Minibinder variants against an HTH hxlR-type domain-containing protein

The target is an HTH hxlR-type domain-containing protein from Pseudomonadota.

Target sequence: MKWSELSDNWCPVARTLSVLGDRWTLLILRDCLLGLSRFEQFAESSGMTRHILADRLKRLVEAGILVRNPYSEAPKRYDYILTEKGQELAPALMTLRDWGKKHLPVRRASTS

Starting binder sequence: MSEIKLKKLSFKDYNKLSKKERYEYAATNFIKINKVYKKLIRKALGAGSKKAKEAVKRLEKTTKRTLKYMKEMVED

All structures and changes in binding described here come from computation, not measurement.

The first variant changes binder F to Y at position 11, K to Y at 12, Y to V at 14 and L to M at 59. In the first helix, F11 rests on target L36, E44 and S45, K12 grazes E44, and Y14 covers target L34 and L36, hydrogen bonding to the L34 backbone. L59 meets target E84. The variant is a poorer predicted binder than the start. Y11 shifts toward target R30 and L34, and V14 scarcely reaches L36, so weaker coverage of that leucine may contribute.

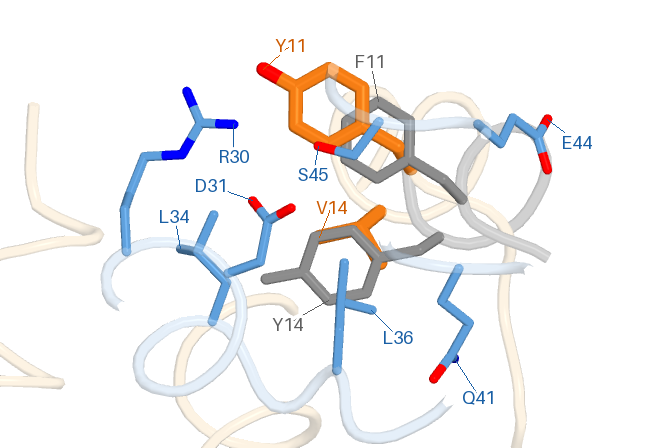
F to Y at 11 and Y to V at 14 near target L34, L36, E44 and S45, with old side chains gray, new ones orange and target residues blue. Dashes in these pictures mark polar contacts in a single prediction; the text follows the consensus of the predictions, so the two can differ.

Next come K to N at position 8, F to Y at 11, Y to F at 14 and Y to V at 37. K8 brushes target R38, and Y37, in the second helix, lies on target V67 and T83. This set underperforms the start in silico. Y11 keeps its predecessor's contacts, but F14 cannot hydrogen bond and the shorter V37 loses its packing. Either loss could matter.

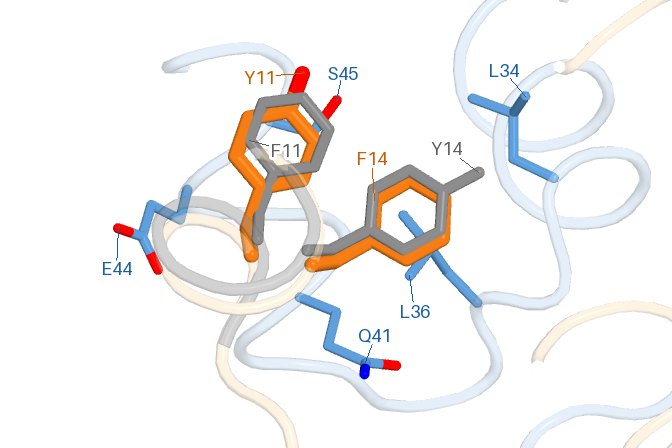
F to Y at 11 and Y to F at 14, with target L34, L36, E44 and S45.

F to R at position 11 and K to Y at 12 alter the pair facing target E44. Predicted binding is about unchanged. R11 retains the packing and forms a salt bridge with target D31, perhaps offset by repulsion from target R30.

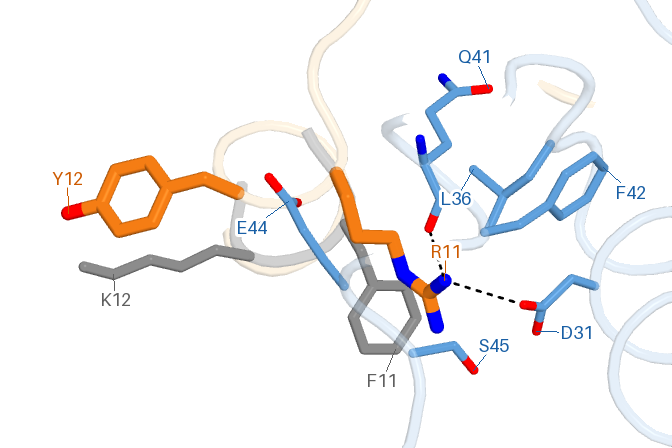
F to R at 11 and K to Y at 12, with target D31, L36, Q41 and E44.

In the third helix, R to K at position 58 replaces a salt-bridge partner of target E84, and V to W at 74 enlarges a residue touching target L34. The pair is computed to be unfavorable. K58 packs without the bridge, while W74 finds no additional partner and binder Y14 loses its packing on L34, possibly through crowding.

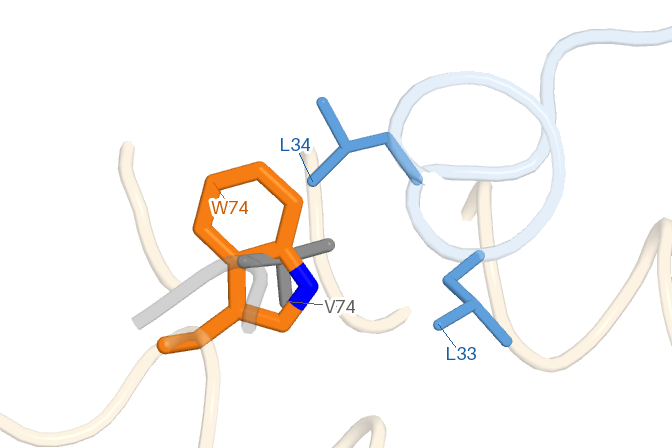
V to W at 74, beside target L33 and L34.

K to P at position 7 changes a loop residue without lasting target contact, and I to N at 33 changes one lying against target I81. The variant outperforms the start in silico and becomes the running best. N33 still meets I81, binder N29 gains a hydrogen bond to target S37, and binder V36 and L40 gain packing on target I81 and V67. The second helix may sit more snugly.

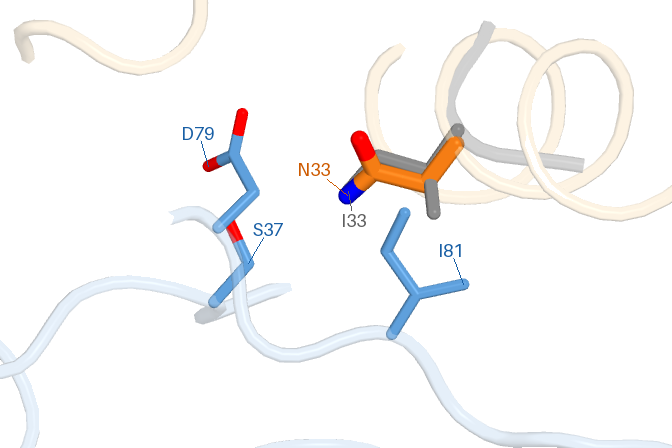
I to N at 33, with target S37, D79 and I81.

N to G at position 34 and T to S at 66 shrink two residues that hydrogen bond to target Q87. The result is a poorer predicted binder than the running best. G34 loses contact, and S66 keeps the bond without threonine's packing. Glycine may also loosen the helix.

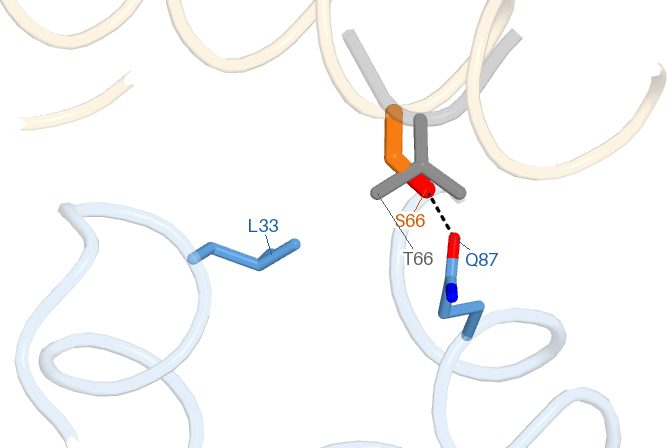
T to S at 66, with target L33 and Q87.

Y to I at position 14 replaces the ring on target L34 and L36, while R to E at 65 reverses a charge with no steady partner. Computed binding holds level, so neither is kept. I14 packs on L36 without a hydrogen bond, and binder A26 picks up target L34, suggesting that hydrophobic contact can compensate.

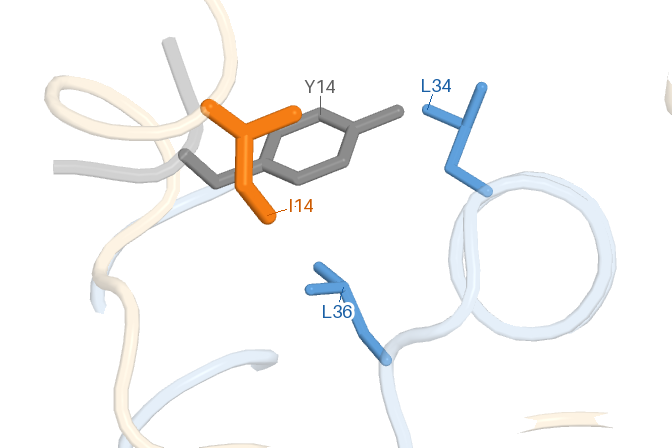
Y to I at 14, facing target L34 and L36.

K to D at position 8 changes the loop residue skimming target R38, and E to K at 75 changes one without stable contact. This pair is computed to be favorable and joins the running best. D8 forms a salt bridge with R38, plausibly turning repulsion into attraction. K75 only grazes target R97, but binder K32 gains a bridge to target D79, so the credit cannot be assigned.

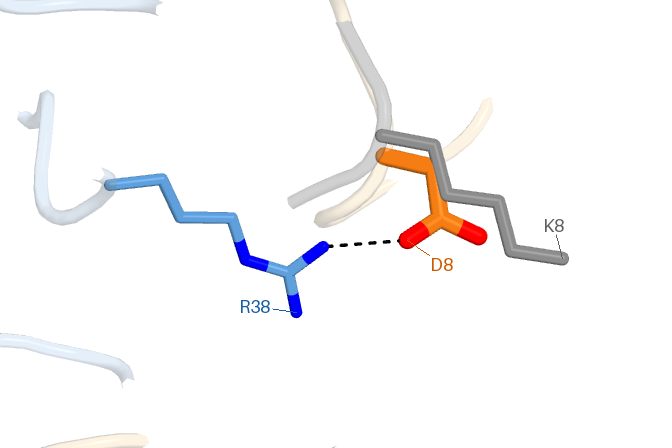
K to D at 8, beside target R38.

Another variant combines F to Y at position 11, K to P at 19, L to M at 40 and A to K at 44. F11 occupies its patch around target L36, L40 touches target V67, and the other two have no regular partners. It is a better predicted binder, and all four substitutions carry forward. Flexible M40 reaches target N69 as well as V67, which may help. Y11 merely preserves contacts and also appears in two poorer predicted binders, so its own contribution is unclear.

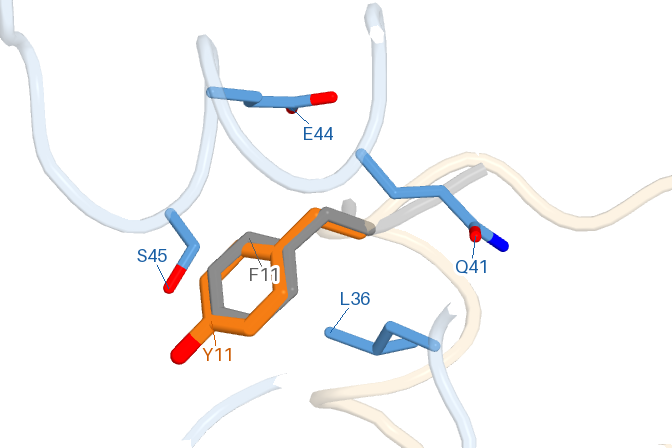
F to Y at 11, with target L36, Q41, E44 and S45.

L to E at position 9 and F to E at 30 put acids in place of a residue with a backbone hydrogen bond to target Q41 and a ring against target Q87. The variant underperforms the running best in silico. E9 loses that bond. E30 bonds to Q87, but binder N34 no longer does, and the K32 bridge to target D79 disappears. The new polar contacts apparently fail to cover these losses.

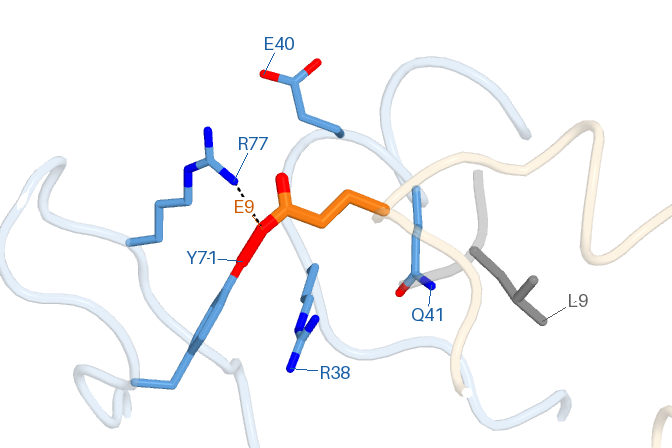
L to E at 9 near target R38 and Q41, with the old binder overlaid on the new pose.

Y to A at position 25, Y to H at 37, E to G at 72 and V to A at 74 all reduce side chains. The originals respectively bond to target Q41 and pack on target V67 and T83, M94, and L34. The combination is computed to be unfavorable. H37 keeps its packing, but A25 loses contact, G72 leaves M94 and A74 hardly reaches L34. The losses probably add up.

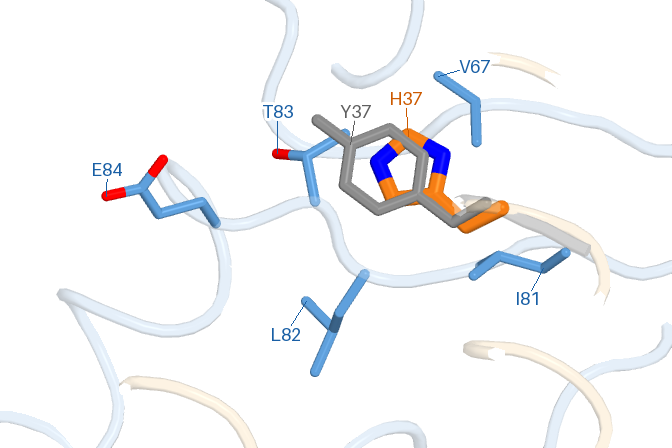
Y to H at 37, with target V67, I81 and T83.

R to K at position 22 changes a residue without persistent contact, and Y to F at 25 removes the hydroxyl bonded to target Q41. The variant performs about equally in silico and is not retained. F25 makes only glancing contacts, suggesting that the bond is dispensable.

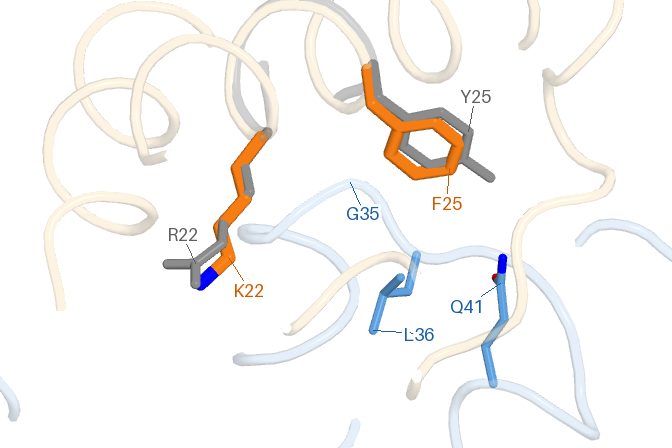
Y to F at 25 and R to K at 22, with target G35, L36 and Q41.

I to V at position 4, Y to N at 14, R to Q at 58 and E to M at 72 come together. I4 has no steady partner, Y14 covers target L34 and L36, R58 pairs with target E84, and E72 lies on target M94. This is a far poorer predicted binder. M72 preserves its contacts, but Q58 trades the salt bridge for a hydrogen bond, N14 barely reaches L34, and binder Y11 slips off target L36 and E44. Disruption of the first helix's packing is a likely contributor.

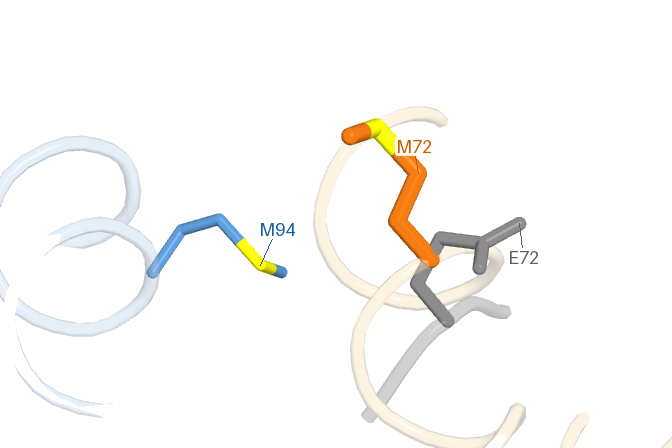
E to M at 72, beside target M94.

L to I at position 9 and E to L at 72 alter residues with backbone hydrogen bonds to target Q41 and R97, respectively. The pair is computed to be roughly neutral and is left out. Both bonds survive, and L72 still packs on target M94, so the acid seems unnecessary.

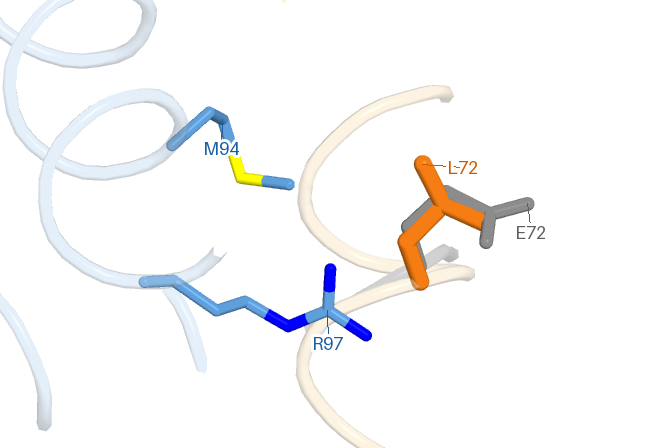
E to L at 72, with target M94 and R97.

T to L at position 62 replaces a residue bonded to target E84, and D to N at 76 neutralizes the partner of target R97 and K101. Predicted binding scarcely moves, and the running best stands. L62 packs on target E84 and Q87, N76 hydrogen bonds to K101, and binder Y37 gains a bond to the E84 backbone, perhaps compensating for the lost interactions.

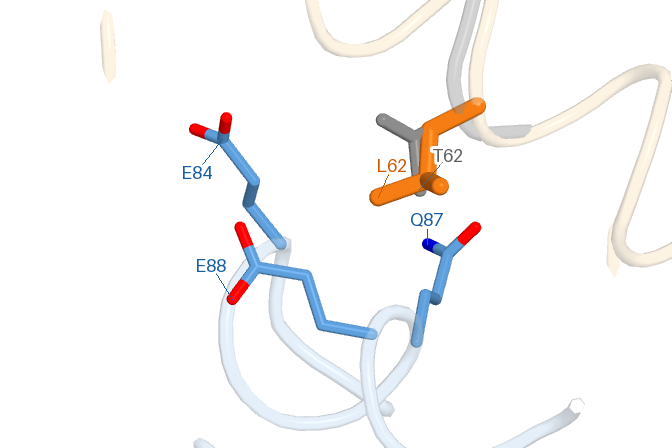
T to L at 62, with target E84, Q87 and E88.

Y to D at position 11 replaces the ring on target L36, E44 and S45, and N to D at 33 charges the residue against target I81. The variant underperforms in silico. D11 loses contact, binder L9 and Y14 lose their hydrogen bonds, and D33 sits near the like-charged target D79. Lost packing and repulsion could both contribute.

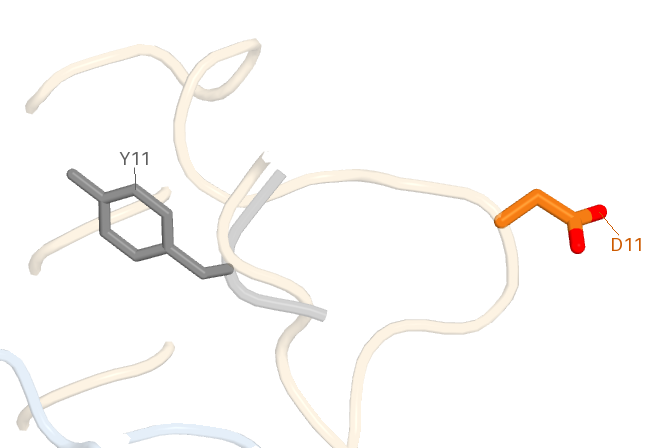
Y to D at 11, with the old binder overlaid on the new pose and no target residue near enough to draw.

The overall best carries P7, D8, Y11, P19, N33, M40, K44 and K75. It is a far better predicted binder than the start, with a confidently modelled interface.

Final binder sequence: MSEIKLPDLSYKDYNKLSPKERYEYAATNFIKNNKVYKKMIRKKLGAGSKKAKEAVKRLEKTTKRTLKYMKEMVKD

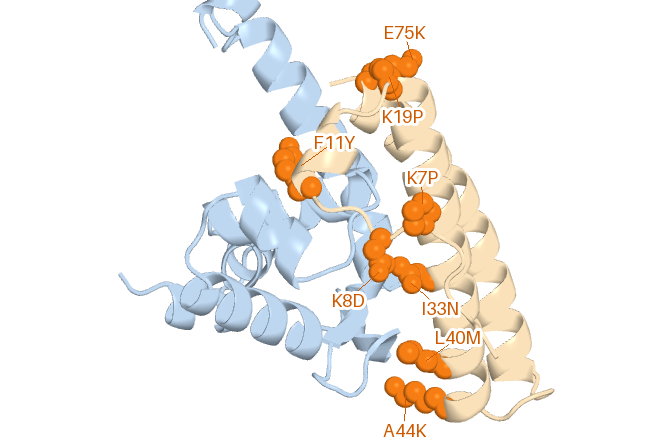
The final complex, with the target pale blue, the binder pale orange and substituted side chains as orange spheres.

Although no substitution was tried alone, the predictions favor covering target L34 and L36 with a large side chain at binder position 11 (F, Y or R) and a hydrophobic one at 14 (Y or I). They favor an acid at binder 8 for target R38, arginine at 58 for target E84, and neutral N33, bulky Y37 and flexible M40 along the target strands bearing V67, N69 and I81. Binder F30, N34 and T66 appear worth keeping around target Q87, as does V74 against target L34. Binder Y69 and M73 pack on target M94 but remain untested, while positions 25, 62, 72 and 76 tolerate some change. The predictions caution against acids at binder 9, 11, 30 or 33, small residues at 14, and trimming several packing side chains together.